An antibody Fv against Cas2

The binder covers a mostly helical face of the bacterial CRISPR-associated endoribonuclease Cas2, where aromatic and aliphatic side chains lie among charged ones, with polar loops at the edge.

Target sequence: MSMTLAVTRNVSPRIRGFLASSMLELAPGVYSAPRLSPAVRDRIWTVLQDWFKAEQEASVVMVWQDANMPGGQSVKTLGLPPVELVELDGLIVTRHP

Starting Fv: VH: QVQLQESGPGLVKPSETLSLTCTVSGFSNDYGNWHWVRQAPGKGLEWLGVIGPLGITKYNTPFTSRLTISVDTSKNQFSLKLSSVTAADTAVYYCARERRSYLPHWGQGTLVTVSS VL: EIVLTQSPDFQSVTPKEKVTITCRASQSIRRHLHWYQQKPDQSPKLLIKHASTLHSGIPSRFSGSGSGTDFTLTINSLEAEDAATYYCQQSYDLLDTFGQGTKLEIK

Folding the sequences together gives this model.
Amino acid sequence: MSMTLAVTRNVSPRIRGFLASSMLELAPGVYSAPRLSPAVRDRIWTVLQDWFKAEQEASVVMVWQDANMPGGQSVKTLGLPPVELVELDGLIVTRHP
Amino acid sequence: QVQLQESGPGLVKPSETLSLTCTVSGFSNDYGNWHWVRQAPGKGLEWLGVIGPLGITKYNTPFTSRLTISVDTSKNQFSLKLSSVTAADTAVYYCARERRSYLPHWGQGTLVTVSS
Amino acid sequence: EIVLTQSPDFQSVTPKEKVTITCRASQSIRRHLHWYQQKPDQSPKLLIKHASTLHSGIPSRFSGSGSGTDFTLTINSLEAEDAATYYCQQSYDLLDTFGQGTKLEIK
């Protein structure tokens, strides 16, 4: 189990309410769970993907510890702006298209 | 094709607990949020609550003290319990499955009458 | 709680007419509004999702418009089978709500 962080921008109260019931809200739109199993994390993400199709000008970024990934973390994103995540020298960095 | 079927007693005595089960068939491996909605005779639709794949529930405000929604994923079933019923709880009860926040799949509905 | 108010409550309509039903939200719900049709003794049937997207299998005479607080369901060239009660539903918040309904009857 590993710490998971979700950061949202301009999402509906439906998404914020769902995340707040599943994770600790650290600030408006920012959620964390210190010990979240991969199975529970994947279920949360699947719900977000399904609902996100109704969102406008919104974004969600989910990040968690993953020793098998460059820089020790995995990242998933929904919405704008799309950035390209690339590996450079063992770190995940962003590349703007 | 997703199909939903409500089941349970059609008659409940006042002050007792109304208990219904919704059996889901079709897309059994799909995630979804599962809703209960009721409709008193001659009245409009009243949303009761929802349960999601994590077991997280949200209930309509008047029902927060009386309503319990639960899910049994091994049986593809979710259920409703409404305690301390009165004649005002007489209604057709529908289960519905959500997709992308709207409700494309509804059960046939089951009438529950609360009467002495 | 987000209140949805439909207008009119009841309308007697003639076949082939254009019919407009409104739904007004007590606060902005962006485009998180859906329309349902319910015929007597039947379950509700989804017509329009996300304000304006026609659900699969729904006749093109149905259309939806609006965003924010004011939404409209339109039936162009009403048919006899469209006699039903129509409901709007918001999903902007986890606490869903329905409008009180609009009943259409054929003259």
């Amino acid at each position: 189990m590993s710490m998971t962080l979700a950061v949202t921008r301009n999402v509906s109260p439906r998404i914020r309410g769902f995340l707040a019931s599943s994770m600790l809200e650290l600030a408006p739109g920012v959620y964390s769970a210190p010990r979240l199993s991969p199975a529970v994390r994947d279920r949360i993400w699947t719900v977000l993907q399904d609902w996100f199709k109704a969102e406008q000008e919104a974004s969600v970024v989910m990040v968690w510890q993953d020793a098998n990934m460059p820089g020790g973390q995995s990242v998933k994103t929904l919405g704008l702006p799309p950035v390209e995540l690339v590996e450079l020298d063992g770190l995940i960095v962003t590349r703007h298209p | 094709q997703v199909q939903l079927q409500e089941s349970g007693p059609g008659l409940v005595k006042p002050s007792e607990t109304l208990s219904l089960t919704c059996t889901v068939s079709g897309f059994s491996n799909d995630y979804g949020n599962w809703h209960w909605v009721r409709q008193a005779p001659g009245k409009g639709l009243e949303w009761l609550g929802v349960i999601g794949p994590l077991g997280i529930t949200k209930y309509n405000t008047p029902f927060t003290s009386r309503l319990t929604i639960s899910v049994d994923t091994s049986k593809n079933q979710f259920s409703l319990k409404l305690s301390s019923v009165t004649a005002a709880d007489t209604a057709v009860y529908y289960c519905a499955r959500e997709r992308r926040s709207y409700l494309p799949h509804w059960g046939q509905g089951t009438l529950v009458t609360v009467s002495s | 709680e987000i209140v949805l108010t439909q207008s009119p409550d009841f309308q007697s309509v003639t076949p082939k007419e254009k019919v407009t039903i409104t739904c007004r939200a007590s606060q902005s719900i962006r485009r998180h509004l859906h329309w349902y049709q319910q015929k007597p003794d039947q379950s509700p049937k989804l017509l329009i999702k996300h304000a304006s997207t026609l659900h699969s299998g729904i006749p093109s005479r149905f259309s939806g418009s609006g965003s924010g607080t004011d939404f409209t369901l339109t039936i162009n060239s009403l048919e006899a089978e469209d006699a039903a009660t129509y409901y709007c539903q918001q999903s902007y918040d986890l606490l869903d709500t329905f409008g009180q309904g609009t009943k259409l009857e054929i003259k």

HC and LC mark the binder's heavy and light chains, and residues with neither label belong to Cas2. Numbering runs sequentially along each chain, without an antibody scheme. All structures and binding outcomes here are computed predictions, not measurements.

1. Q: Where does the HC N33Q/L54F mutant stand against the reference, the best design so far, which for now is the starting Fv? A: Far behind in predicted binding. HC L54 in CDR-H2 sits against F18, V40, R43 and I44, while HC N33 in CDR-H1 only grazes W51. The mutant cannot be placed reliably on Cas2. A rigid phenyl ring may fit this largely nonpolar patch less well than leucine, though either change could be responsible.

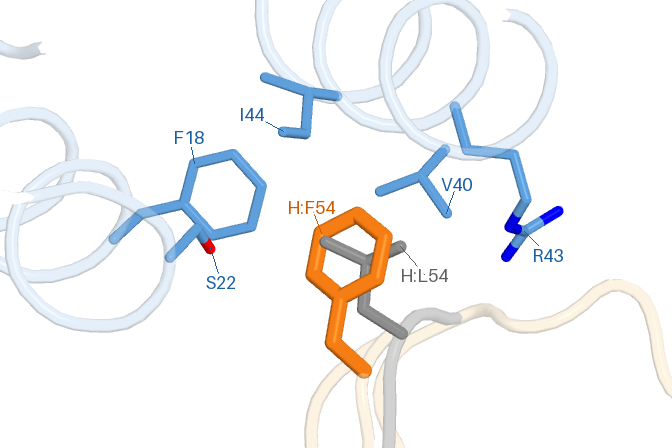
HC L54F beside Cas2 F18, S22, V40, R43 and I44, with the old side chain gray, the new one orange and target residues blue. The close-ups each come from a single predicted structure, whose polar contacts are dashed; only those that persist from model to model count as bonds in the text.

2. Q: Would HC L54F with LC L94F hurt the binder's grip? A: Yes, it is predicted to weaken binding sharply. LC L94 in CDR-L3 rests against R14, G17 and W51, so both changes enlarge a leucine already in contact with a helix. No dependable binding mode emerges. Crowding is a reasonable guess, at one site or both.

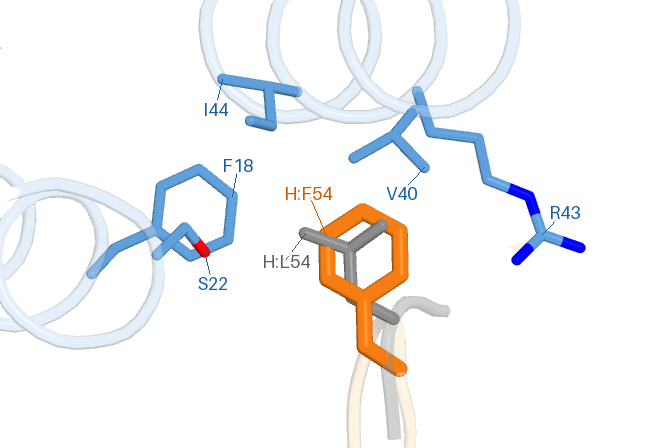
HC L54F among Cas2 F18, S22, V40, R43 and I44.

3. Q: Does HC R99Y with LC Y92Q improve binding? A: No, it makes predicted binding much worse. HC R99 in CDR-H3 forms a salt bridge with D50. LC Y92 in CDR-L3 lies against S12 and P13, and its backbone hydrogen-bonds to that of R14. The mutant's placement is uncertain, but losing the charge, the aromatic surface or both could explain the drop.

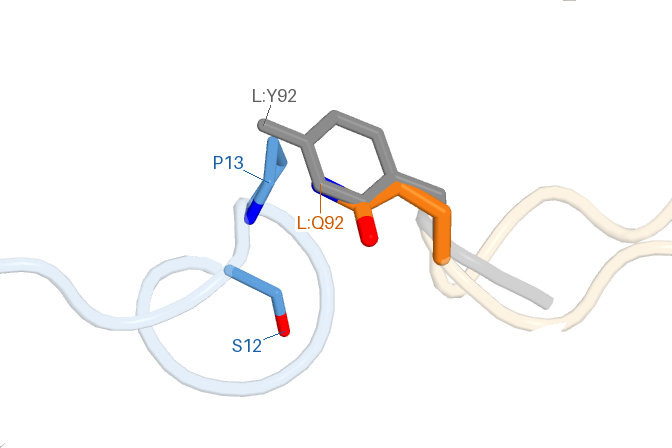
LC Y92Q beside Cas2 S12 and P13.

4. Q: Would the HC R100E mutant outcompete the reference for Cas2? A: Yes, the prediction is that it would. HC R100 in CDR-H3 holds a positive charge close to the positive K53. Glutamate turns that pairing into a salt bridge, while keeping the backbone hydrogen bond to D50 and the packing against both residues. The gain apparently outweighs the cost of bringing an acid near D50. This mutant becomes the reference.

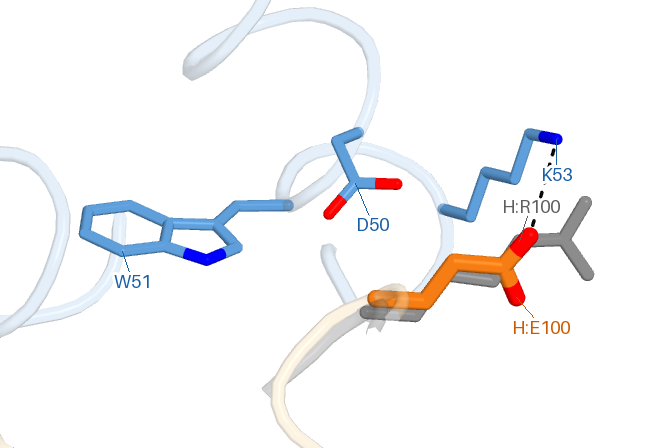
HC R100E with Cas2 D50, W51 and K53.

5. Q: Where does LC S91D/Y92R stand relative to the reference? A: Far behind, as modelled. Both CDR-L3 residues hold R14 through their backbones, and the mutant has no trustworthy bound structure. An aspartate near R14 may look attractive, but the new side chains could disturb the loop shape behind those bonds, and the ring against P13 is gone.

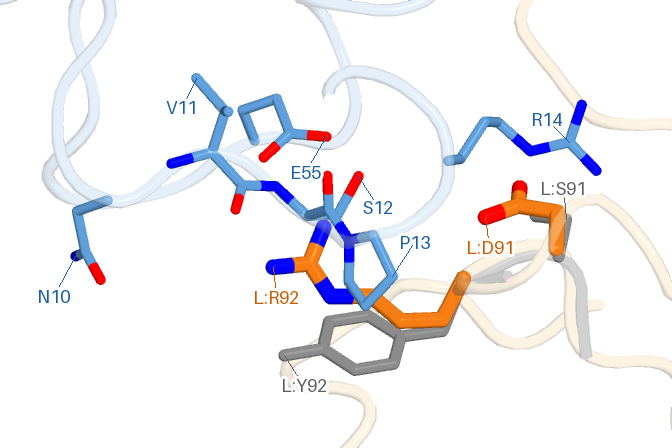
LC S91D/Y92R, overlaid on the earlier design's pose, near Cas2 N10, S12, P13, R14 and E55.

6. Q: Would HC N29D/S101R hurt the binder's grip? A: Yes, binding is expected to weaken greatly. HC N29 in CDR-H1 has no lasting contact with Cas2, whereas HC S101 in CDR-H3 touches R14. Repulsion between the new arginine and R14 is the natural suspect, although the mutant's contacts are unresolved and the changes come together.

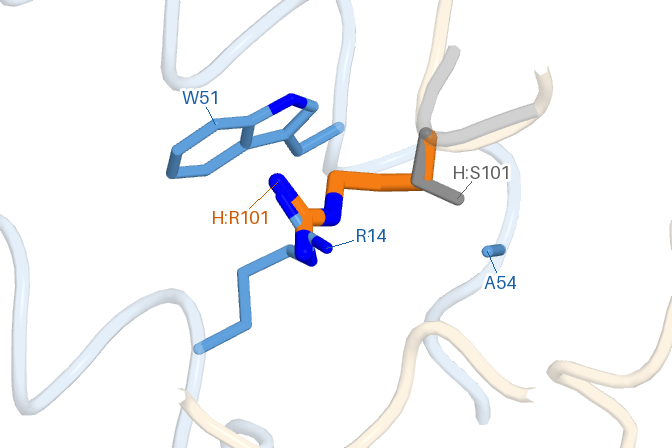
HC S101R, overlaid on the earlier design's pose, near Cas2 R14, W51 and A54.

7. Q: Does HC D30R/Y31N improve binding? A: Yes, according to the prediction. Neither CDR-H1 residue holds Cas2 steadily in the reference, although HC Y31 touches R43 and T46 in the starting Fv. The new HC R30 lies against R43, while HC N31 makes no consistent contact. Arginines can stack despite their like charges, but these contacts do not clearly explain the gain. Both changes are carried forward.

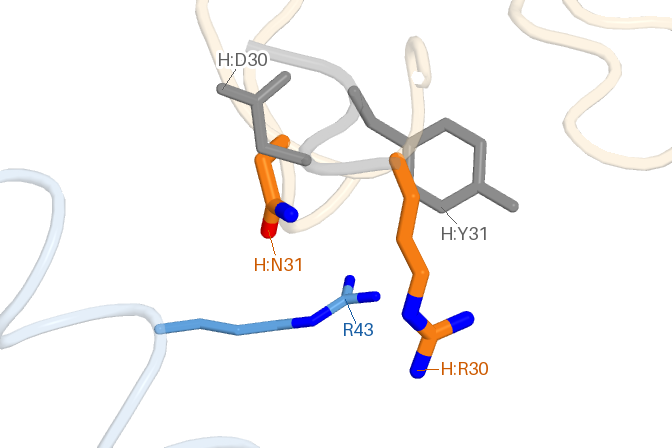
HC D30R/Y31N beside Cas2 R43.

8. Q: Would HC S101E outcompete the reference? A: Yes, it is predicted to. Serine touches only R14, whereas glutamate forms a salt bridge with it and also reaches W51. Elsewhere, LC D93 comes into contact with P13. Pairing with R14 seems to be worth more than any repulsion from nearby E55, which also fits the result with arginine here in mutant 6. HC S101E joins the reference.

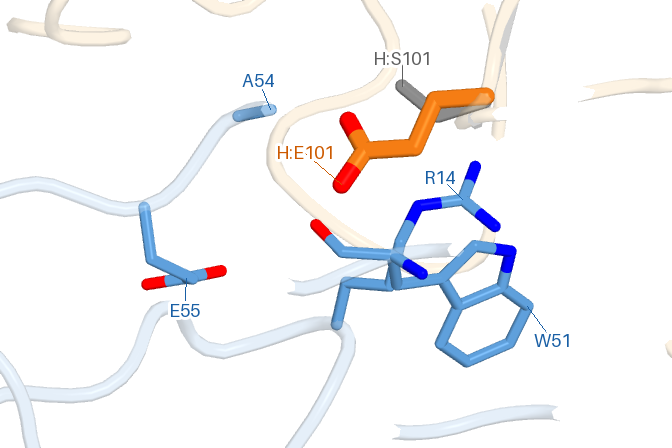
HC S101E with Cas2 R14, W51, A54 and E55.

9. Q: How does HC N33I with LC Y92D compare with the reference? A: It falls far behind in computed binding, with no reliable placement. HC N33 has only a glancing contact with W51 to lose. Aspartate at LC 92 removes the broad ring that covers S12 and P13, a plausible cost, though a branched isoleucine at HC 33 could also be disruptive.

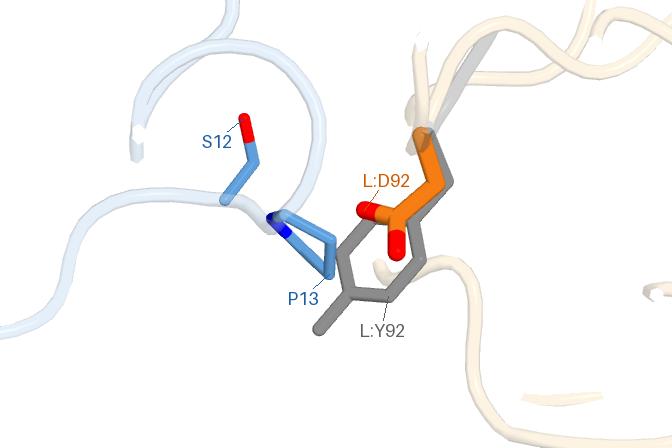
LC Y92D beside Cas2 S12 and P13.

10. Q: Would HC L54W hurt the binder's grip? A: Yes, the predicted loss is large. Tryptophan still meets F18, R43 and I44 but trades V40 for V47. HC E98 gains contact with W51, while LC R31 loses its hydrogen bond to the K53 backbone and LC H50 loses contact with K53. The bulky ring may shift the whole Fv, consistent with the losses in both mutants carrying HC L54F.

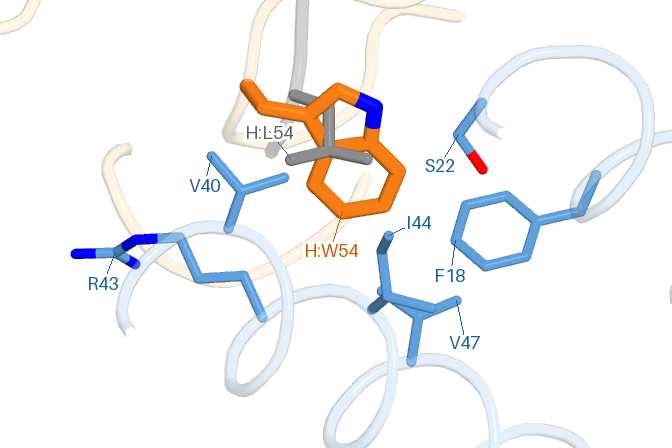
HC L54W among Cas2 F18, V40, R43, I44 and V47.

11. Q: Does LC H55Q/Y92D improve binding? A: No, modelled binding is much worse, and the bound arrangement is uncertain. LC H55 in CDR-L2 has no regular contact with Cas2. LC Y92D has now fared badly with two different partners, which points toward the loss of tyrosine against S12 and P13 without proving it.

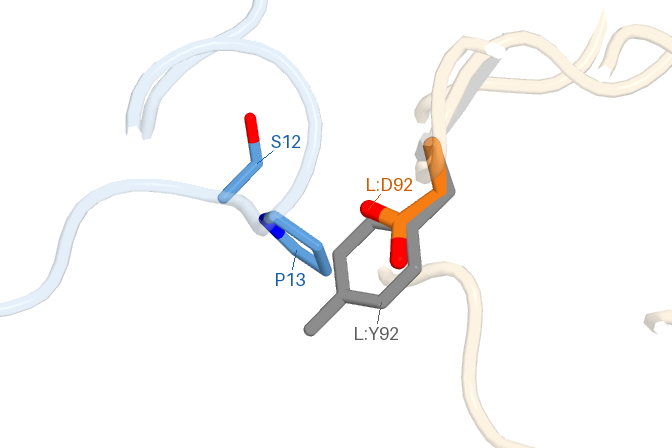
LC Y92D, overlaid on the earlier design's pose, beside Cas2 S12 and P13.

12. Q: Would HC R99Y with LC Y92L outcompete the reference? A: No, it is expected to lose by a wide margin. In this reference HC R99 only brushes D50, while LC Y92 retains its contacts with S12, P13 and R14. No credible complex emerges. Leucine may be a poor substitute for a flat ring against proline, but HC R99Y, shared with mutant 3, could also be the cause.

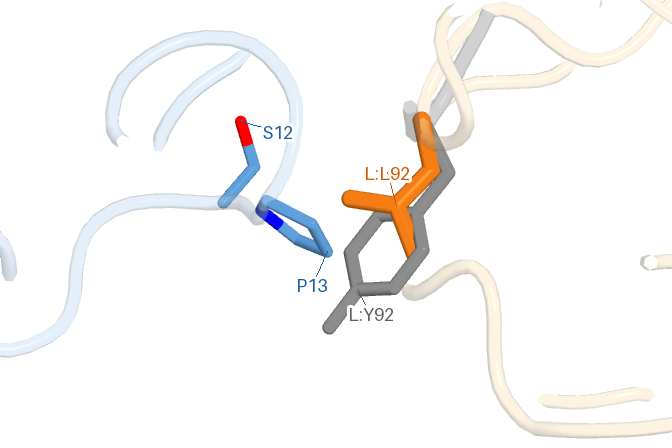
LC Y92L, overlaid on the earlier design's pose, beside Cas2 S12 and P13.

13. Q: Where does HC R30Q/E101W stand relative to the reference? A: Far behind in predicted binding. Glutamine at HC 30 removes a like charge near R43, but tryptophan at HC 101 gives up the salt bridge to R14 and adds bulk beside W51. The second change seems the likelier cause, though the mutant's geometry is too uncertain to tell.

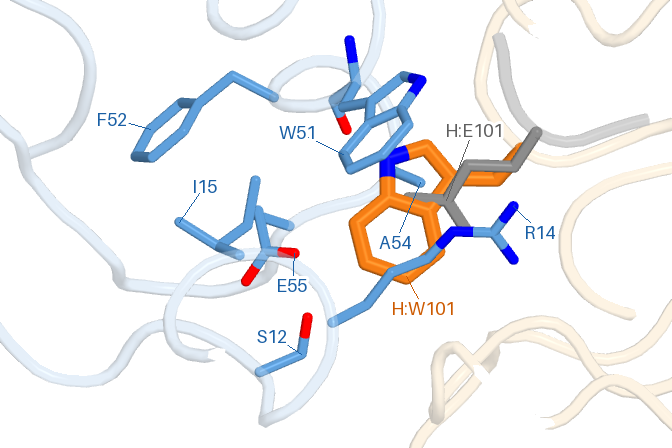
HC E101W amid Cas2 S12, R14, I15, W51, F52, A54 and E55.

14. Q: Would HC E100D hurt the binder's grip? A: Yes, it severely weakens predicted binding. HC E100 bridges to K53 while its backbone bonds to D50. Aspartate keeps the charge but is one methylene shorter, so it may fall short of K53 while staying close to the repelling D50. With no dependable structure for the mutant, that remains an inference.

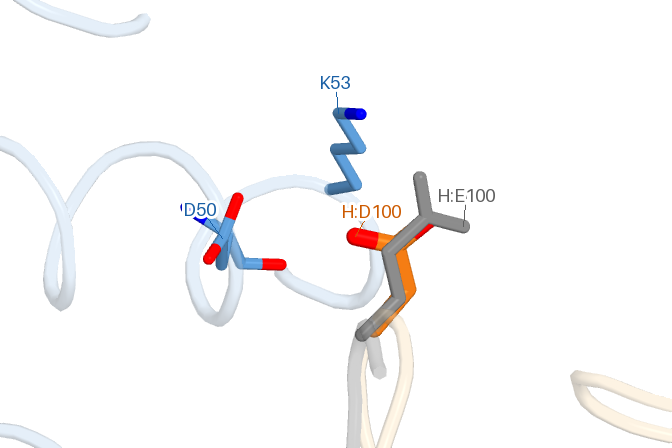
HC E100D beside Cas2 D50 and K53.

15. Q: Does LC R30N/H32K improve binding? A: No, computed binding is much worse. In CDR-L1, LC R30 bonds to the N10 backbone and pairs with E55, whereas asparagine merely skims Q56. LC K32 takes over the pairing with E55, bonds to S12 and still touches A54, but lacks histidine's hydrogen bond to the A54 backbone. LC R31 also loses its contacts with K53 and Q56, and LC H50 its contact with K53. The new salt bridge apparently cannot make up for this wider network.

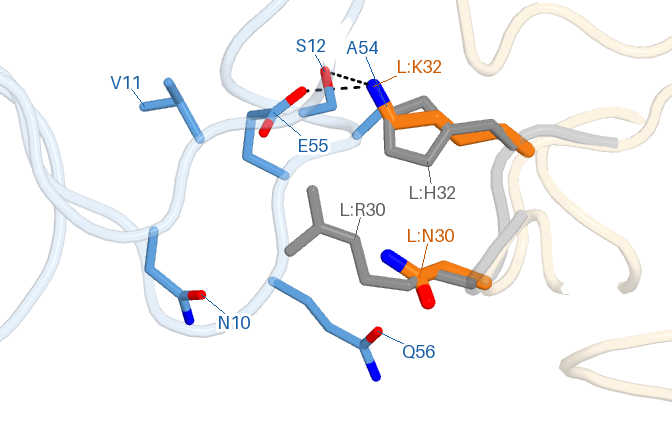
LC R30N/H32K with Cas2 N10, S12, A54, E55 and Q56.

16. Q: Would LC H32Y outcompete the reference? A: No, it is predicted to lose heavily. LC H32 nestles against A54 and bonds to its backbone, and the tyrosine mutant finds no convincing fit. A longer ring with its polar group at the tip probably cannot reproduce that bond, which lysine also fails to make in mutant 15.

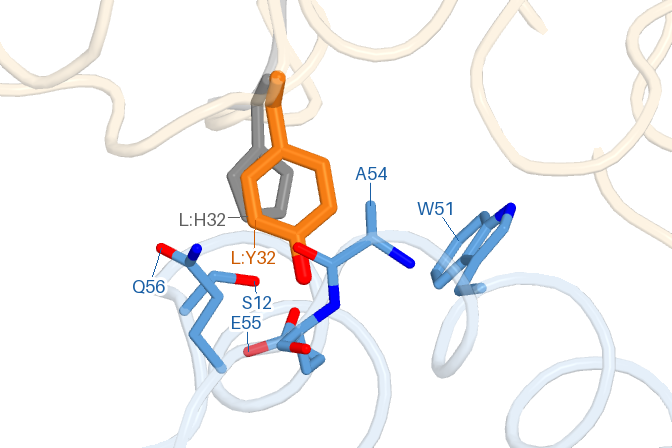
LC H32Y, overlaid on the earlier design's pose, near Cas2 S12, W51, A54, E55 and Q56.

17. Q: How does HC G52L/R99K compare with the reference? A: It comes out ahead in predicted binding. HC G52 in CDR-H2 makes no stable contact, whereas leucine reaches F18 and W51. HC K99, like the arginine before it, only grazes D50. HC R30 and HC N31 gain hydrogen bonds to R43, the former through its backbone and with added packing, while HC L54 lets go of F18 and LC D93 of P13. Filling a nonpolar gap probably drives the gain, although neither change is tested alone. Both enter the reference.

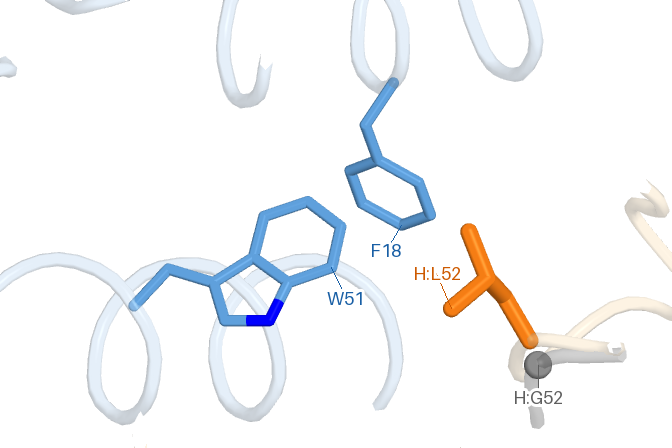
HC G52L beside Cas2 F18 and W51.

18. Q: Would HC I56V hurt the binder's grip? A: No, predicted binding holds roughly steady. HC I56 in CDR-H2 touches F18, S21 and S22, and valine keeps the first two. Losing S22, along with the packing of HC R30 against R43, seems to cost little. The reference keeps isoleucine.

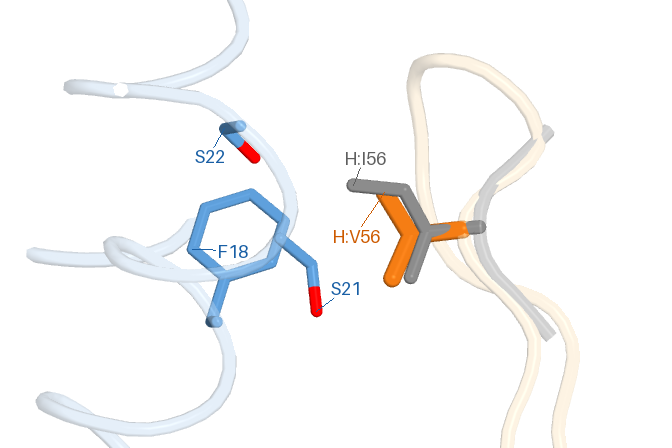
HC I56V with Cas2 F18, S21 and S22.

The best design overall is mutant 17, which carries HC D30R/Y31N/G52L/R99K/R100E/S101E and an unchanged LC. Its interface is modelled with confidence, and its predicted binding is far better than that of the starting Fv.

Final sequence: VH: QVQLQESGPGLVKPSETLSLTCTVSGFSNRNGNWHWVRQAPGKGLEWLGVILPLGITKYNTPFTSRLTISVDTSKNQFSLKLSSVTAADTAVYYCAREKEEYLPHWGQGTLVTVSS VL: EIVLTQSPDFQSVTPKEKVTITCRASQSIRRHLHWYQQKPDQSPKLLIKHASTLHSGIPSRFSGSGSGTDFTLTINSLEAEDAATYYCQQSYDLLDTFGQGTKLEIK

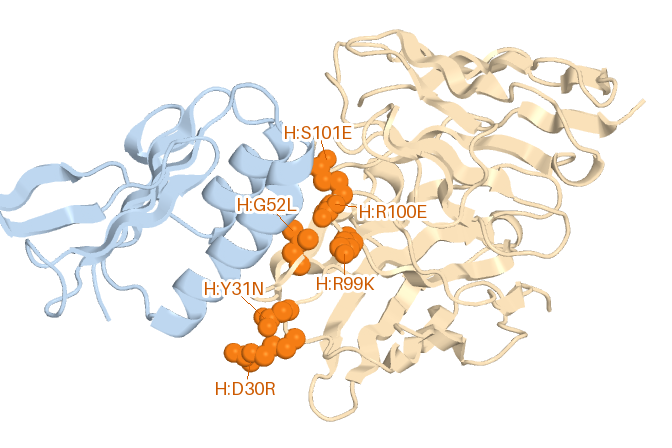
The whole final complex, with Cas2 pale blue, the binder pale orange and the side chains that differ from the start as orange spheres.

Against this face of Cas2, the predictions favor acidic side chains near R14 and K53. HC E98 and LC D96 form salt bridges with R14, and the backbone of LC 91 to 93 adds hydrogen bonds to it. Glutamates at HC 100 and HC 101 each help as single changes. Their salt bridges do not appear in the final model, however, where they remain packed against K53 and R14 respectively.

On the nonpolar stretches of the helices, the predictions favor medium-sized aliphatic residues: leucine at HC 52 against F18 and W51, at HC 54 against V40 and I44, and at LC 94 against G17 and W51, with isoleucine or valine at HC 56. Along the target's loops, they favor keeping LC R30, LC R31 and LC H32 as hydrogen-bond partners for the backbone. They also favor tyrosine at LC 92 over S12 and P13, although that residue is never changed alone.

The changes to avoid, on this computed evidence, are larger aromatic rings at occupied sites such as HC 54 and LC 32, a shorter acid at HC 100 and, less certainly, a positive or bulky side chain at HC 101.